# Design review: a minibinder for Nocardia RNA polymerase subunit beta

The target is DNA-directed RNA polymerase subunit beta from Nocardia.

Target sequence: MDSRDEMGLDDIETPQQSRNALAGDTPRSRVDYYRSVCQLPAVLDPATGRIGFTAGMVWAVAIPSEVGQMVKADLDARKQGGGPIVTHPHSHTWTFLVRSDIPATMIAAESAWLRTCRIAILGNGDRVALPSPTDQGSDYRGWITAAHSVFRPSGRAVLHSVHSFLTPARRRAL

Starting binder: MKVKPSVSDEQIERILKKFLKKMYKFFLKKNGLKTASKEEFFKGLQKELFKNPEVEFFLKRLKPVLFEN

Modelled complex:
């Protein structure tokens, strides 16, 4: 079975066994999907079956799941959408995949207090975990919102939403 | 006033109140309403939230914050 074209046609639930197990979901086929369809620079760790990428063109913001739910609802209400979001239930963390548009000055000003709220900006060189079909137990990860395309929200928009809930004054004294 | 297990729980309640206030404004605007009951709003909010076990867990935390005086 080859090919990227067949992975892109979900209507293949026709009787022609669009659900052939092997065509579906191995760590390798999942990496291929992430790279070709989602344009994520995914890499498989063959020793563990885990999948991730190194932030560069795509960044991420890791957020406690309850705050993440509020941010997602806020972005959806604004008609922007929260984009692809990975859950790691064991750590109660949602990871928003975002554009690399957070200025270095904002990172310098915000990272310390964000860390006190268990929020991390995953920027250039940081590792970002993605769901793998073989994830189990405390390593299980899934999609809250699956990556279906190249769309990713602004990292600044995600942080603005976080500020709207977590700081009493919301205005940032700089 | 409530007795809380920790200070972080009190902070979480304050954050959830800000969330509910913001979502209520969106709910009114989306539906062309000037006011809505807490019950009407909560039903609308449930329809808008992503359905999974983590959302169900979140709603259990949210409901008392909305309905307590």

All structures and effects described here come from computational prediction, not measurement.

## Contacts around target M70 and A73

The first variant, F19S+F58R, makes predicted binding much weaker. In the starting design, binder F19 on helix 1 rests against target M70, A73 and F165, while binder F58 on helix 3 lies against target E66, Q69 and M70. With a small polar group and a charged chain in their places, the binder cannot be reliably positioned. Lost hydrophobic cover around M70 is a likely cause, though the two changes cannot be judged separately here.

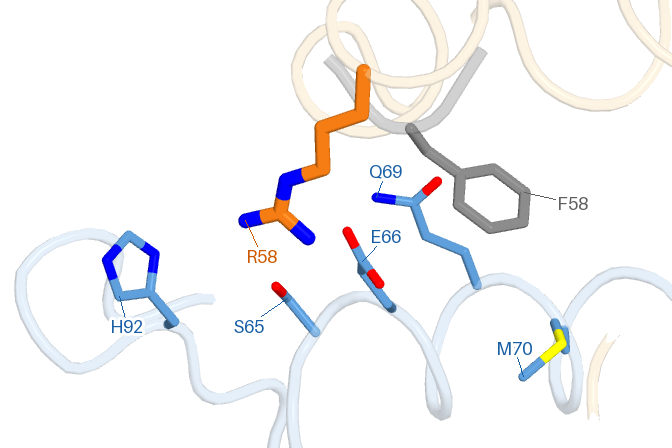
Binder F58R laid onto the earlier pose, with the old side chain gray, the new one orange and target residues, including E66, Q69 and M70, blue. Only one of the repeated predictions is pictured each time, with dashes for its possible hydrogen bonds; the text goes by what most predictions agree on, which may be fewer bonds.

L49I, also made on the starting design, is disfavored by the calculation. Binder L49 on helix 2 only grazes target A73, yet with isoleucine the binding arrangement becomes uncertain. So light a contact explains little, and the beta-branched side chain may instead fit the binder's own helix less well.

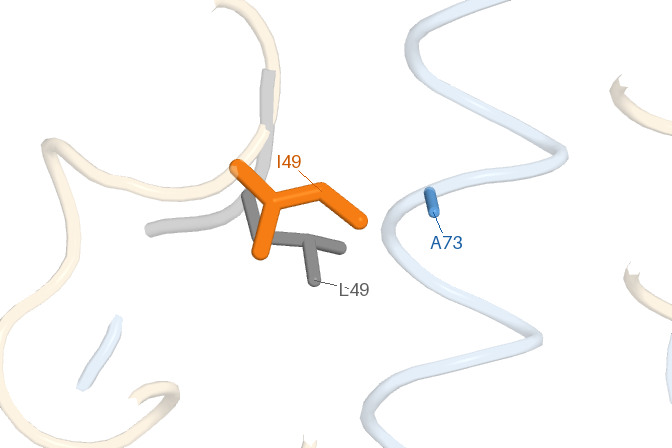
Binder L49I beside target A73.

With L49I+F50P, the modelled interaction is weaker than that of the starting design. Binder F50 originally reaches from a loop to lie against target I144, and the variant has no dependable placement. Proline removes that aromatic ring and restricts the backbone, but L49I is already unfavorable alone, so the proline's share is unclear.

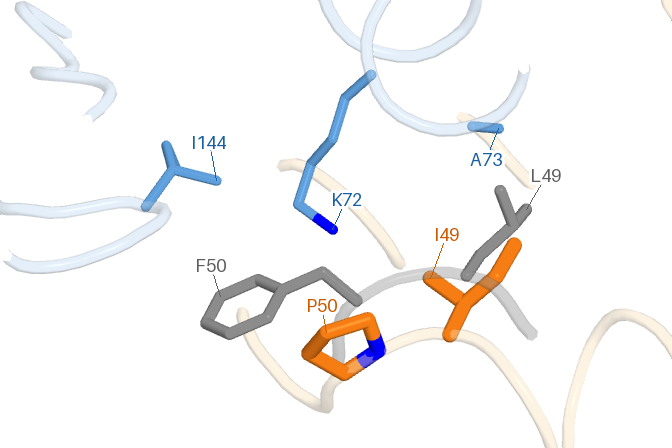
Binder L49I+F50P with target K72, A73 and I144.

## Helix 3 against target E66 and Q69

F58Y is predicted to be severely damaging. It adds only a hydroxyl to the binder ring that meets target E66, Q69 and M70, yet no convincing complex emerges. The site may lack room for the extra atom, or may bury it without a suitable hydrogen-bond partner.

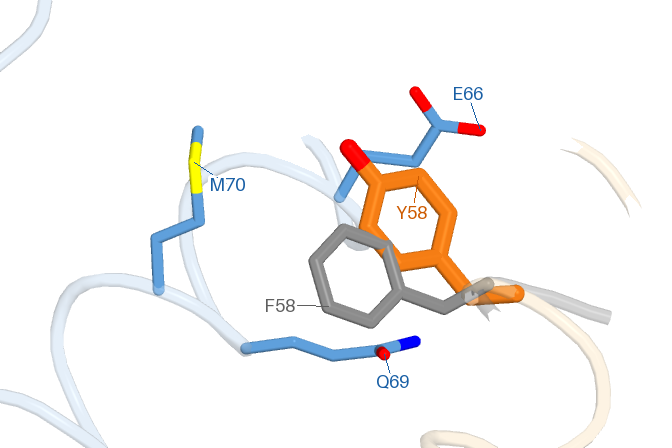
Binder F58Y laid onto the earlier pose, near target E66, Q69 and M70.

Predicted binding is also much weaker with F58S. Serine is too short to span the three target residues that binder F58 touches, and the binder's position is left unresolved. Together with the tyrosine result, this suggests that the site needs a bulky side chain with a nonpolar tip.

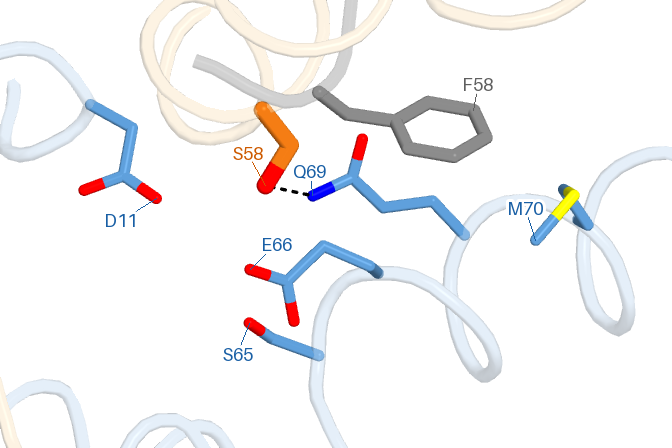
Binder F58S with target residues including E66, Q69 and M70.

The calculation strongly disfavors E54R+R61H. Binder E54 hydrogen-bonds to target T87 and W94, and through its backbone to Q69, while binder R61 forms a salt bridge with target E66. The variant yields no trustworthy binding geometry. Arginine replaces a hydrogen-bond acceptor with a donor of opposite charge, and histidine is shorter than R61 and mostly neutral, so either change could be responsible.

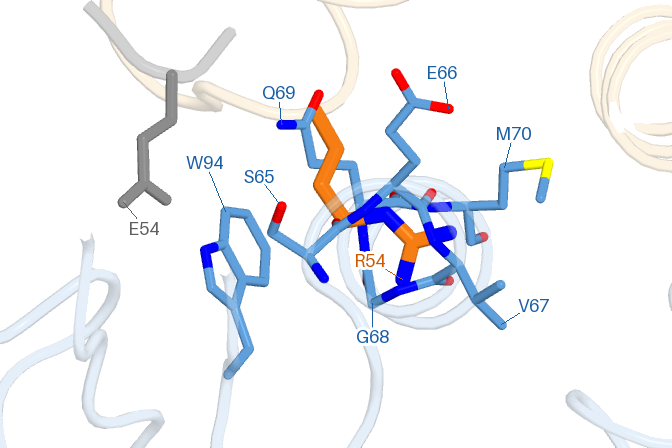
Binder E54R laid onto the earlier pose, near target residues including Q69 and W94.

## Helix 1 along target D74 and F165

F19V+F26Y greatly weakens the modelled interaction. Binder F19 normally spans target M70, A73 and F165, and binder F26 sits against target A77, but the variant cannot be placed with confidence. Valine may underfill the first site, or the tyrosine hydroxyl may suit the second poorly.

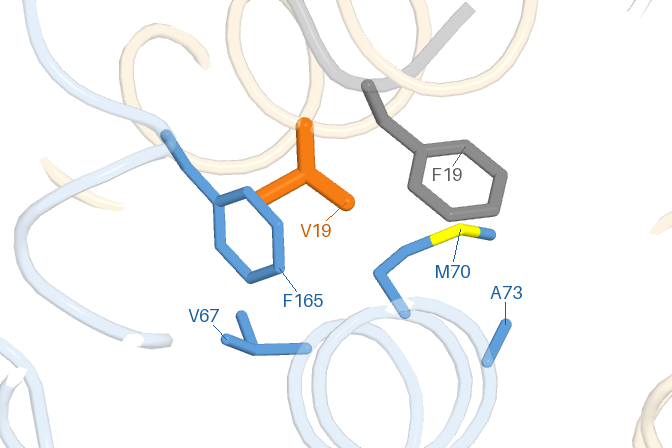
Binder F19V among target V67, M70, A73 and F165.

K22L is predicted to be highly damaging, so the starting design remains the best design so far. Binder K22 makes a salt bridge with target D74, hydrogen-bonds to S164 and lies against F165. Leucine can supply neither polar interaction, and the binder loses its well-defined position. Those bonds appear to outweigh any repulsion between the lysine and nearby target R78.

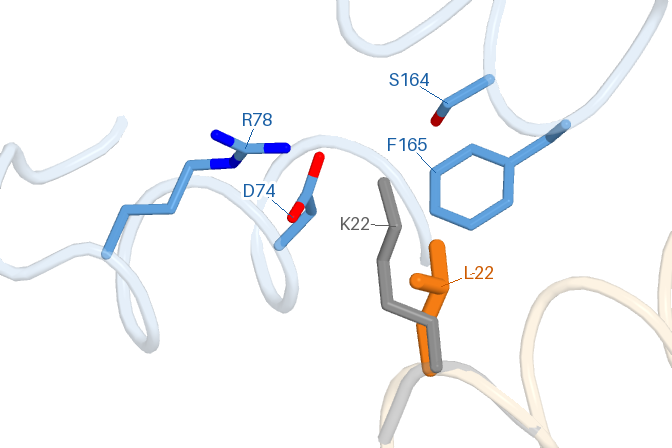
Binder K22L laid onto the earlier pose, near target D74, R78, S164 and F165.

## Side chains facing target Q69 and D74

V55G makes predicted binding much stronger, and this variant becomes the best design so far. Binder position 55, on helix 3, only brushes target Q69 as either valine or glycine. The binder shifts, however, and gains contacts elsewhere: its K18 hydrogen-bonds to target T167, its N52 hydrogen-bonds to target Q69, and its E54 presses against target T87. Although glycine usually destabilizes helices, removing the branched side chain may let the binder settle into a better fit.

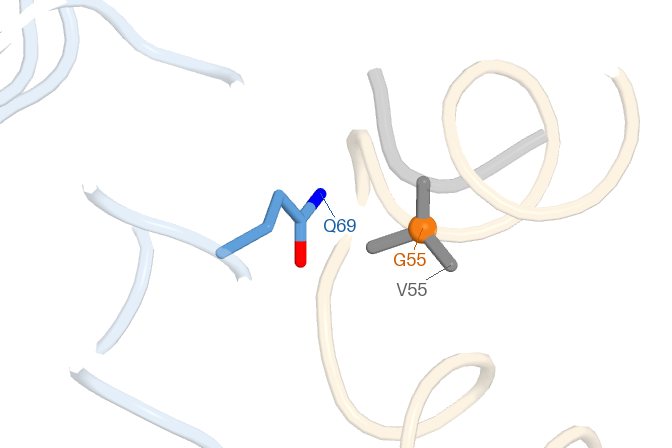
Binder V55G beside target Q69.

Adding K22Y to the V55G design weakens the modelled interaction. The tyrosine still lies against target D74 and F165, and it hydrogen-bonds to D74 and R78, but the salt bridge and the bond to S164 disappear. Packing is also lost between binder M23 and target D74, and between binder R61 and target E66. As with leucine, a neutral residue seems unable to replace the lysine's charge pairing.

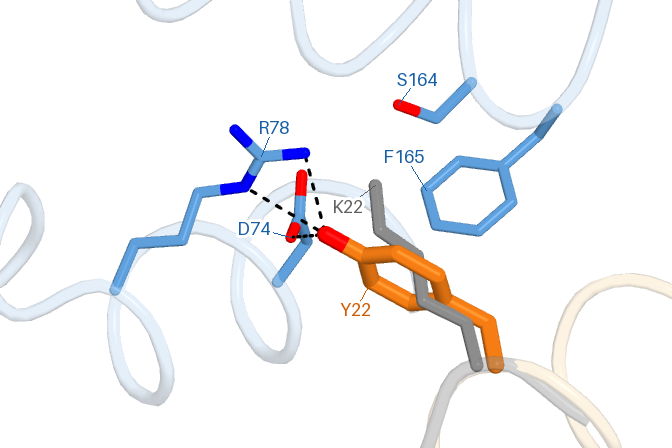
Binder K22Y with target D74, R78, S164 and F165.

## Around target W94, I144 and E66

F19I+E54I is strongly disfavored by the calculation relative to the V55G design. There, binder E54 hydrogen-bonds to target T87 and W94 and nestles against both, as well as I144, while binder F19 covers target M70, A73 and F165. The variant has no reliable bound arrangement. It gives up both a carboxylate and an aromatic ring, and either loss could account for the result.

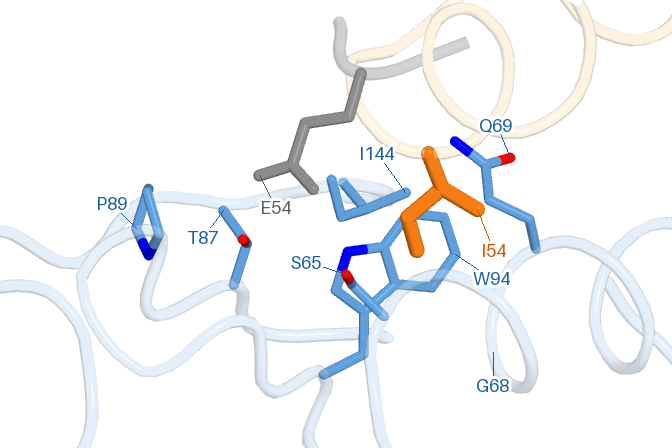
Binder E54I laid onto the earlier pose, near target residues including Q69, T87, W94 and I144.

With P53M, predicted binding is far weaker. Binder P53 on helix 3 touches target I144, whereas methionine finds no lasting contact. The binder moves, its N52 loses the hydrogen bond to target Q69 and the contact with I144, and its E54 no longer presses against target T87. Proline's rigid ring probably helps hold these neighbors in place.

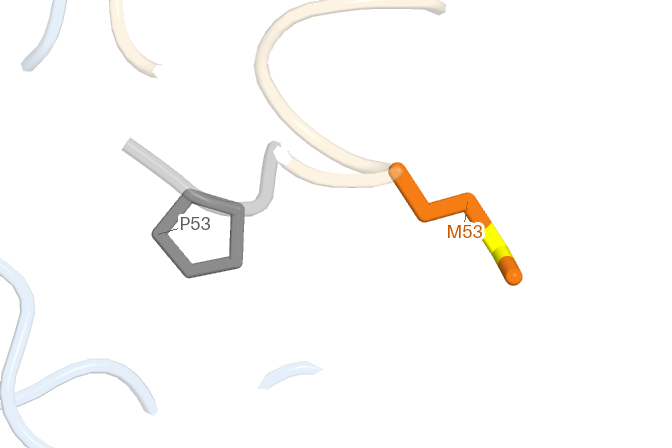
Binder P53M, with the earlier binder laid onto the variant's pose.

R61N is predicted to be damaging. Binder R61 lies against target E66 and pairs with its charge, while the shorter, neutral asparagine makes no consistent target contact. The hydrogen bond from binder K18 to target T167 also disappears. Position 61 appears to need reach and a positive charge.

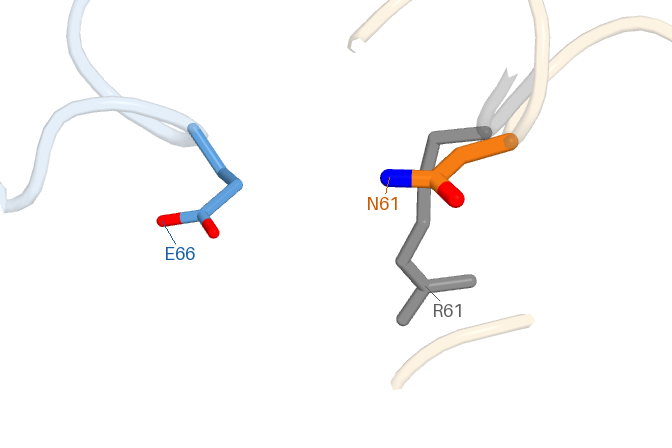
Binder R61N beside target E66.

The modelled interaction gets much weaker with R14Q+N52F, leaving V55G as the only change carried forward at this point. Binder R14 has no persistent target contact, but binder N52, in the loop before helix 3, hydrogen-bonds to target Q69 and tucks against W94 and I144. The variant's placement is uncertain. Putting a bulky ring in place of that amide is the more obvious explanation, although an effect of R14Q cannot be excluded.

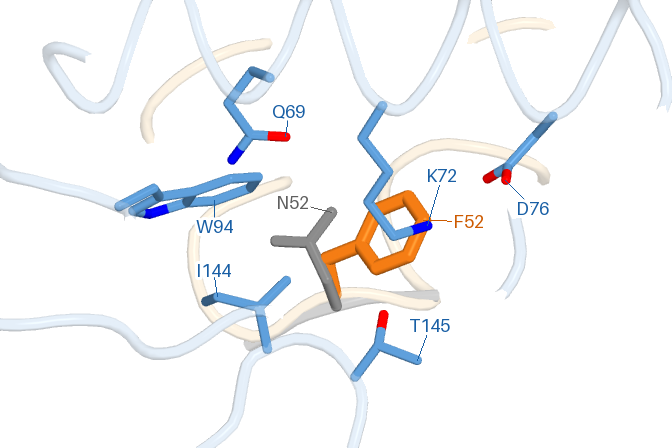
Binder N52F laid onto the earlier pose, near target residues including Q69, W94 and I144.

## The binder's N-terminal region

I12F+L16G is predicted to be advantageous, and both changes join V55G. On binder helix 1, I12 has no stable target contact, whereas F12 reaches target E66 and M70. Position 16 only skims M70 before and after. Binder S6 gains packing against target P64 and S65 and a hydrogen bond to the S65 backbone, while binder E54 loses packing against target T87 and I144. The new ring plausibly extends the cover over M70, perhaps with glycine making room, but neither change is tested alone.

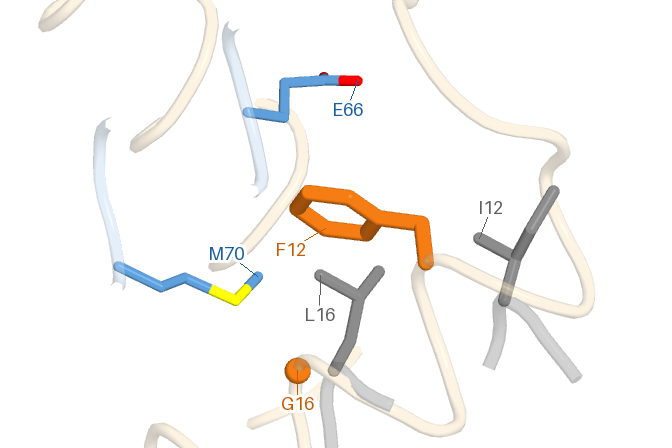
Binder I12F+L16G with target E66 and M70.

## The interface as a whole

The best design overall is I12F+L16G+V55G, with much stronger predicted binding than the starting design.

Final binder: MKVKPSVSDEQFERIGKKFLKKMYKFFLKKNGLKTASKEEFFKGLQKELFKNPEGEFFLKRLKPVLFEN

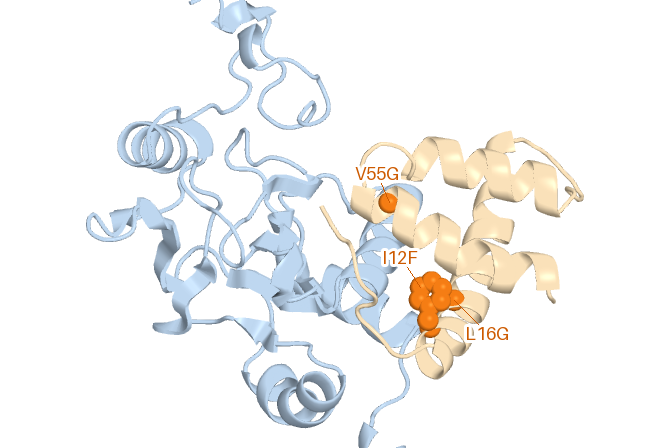
The whole final complex, with the target pale blue, the binder pale orange and side chains that differ from the start as orange spheres.

The predictions favor a binder that surrounds target M70 with nonpolar side chains, here F12, I15, F19 and F58, and continues along the target's A73 and A77 with binder M23 and F26. The evidence is clearest for binder F58, where both tyrosine and serine are strongly disfavored. Support for F12 and F19 comes only from paired changes.

Around that center, the calculation favors long, positive side chains opposite the target's acids: binder K22 for target D74, and binder R61 for target E66. The favored designs also keep a hydrogen-bond acceptor at binder E54, facing target T87 and W94, with a small amide at binder N52 and a rigid P53 beside it, though only the proline is tested alone. In the final model, binder S6 and V7 add hydrogen bonds around target E66.

Glycine is preferred over valine at binder position 55, and is favored at 16 in combination with F12. The predictions argue against shrinking the central rings, adding polarity at position 58, neutralizing either salt bridge, putting large hydrophobic residues at positions 52 to 54, or replacing L49 with isoleucine. Positions with little target contact also deserve care, since they can move predicted binding in either direction.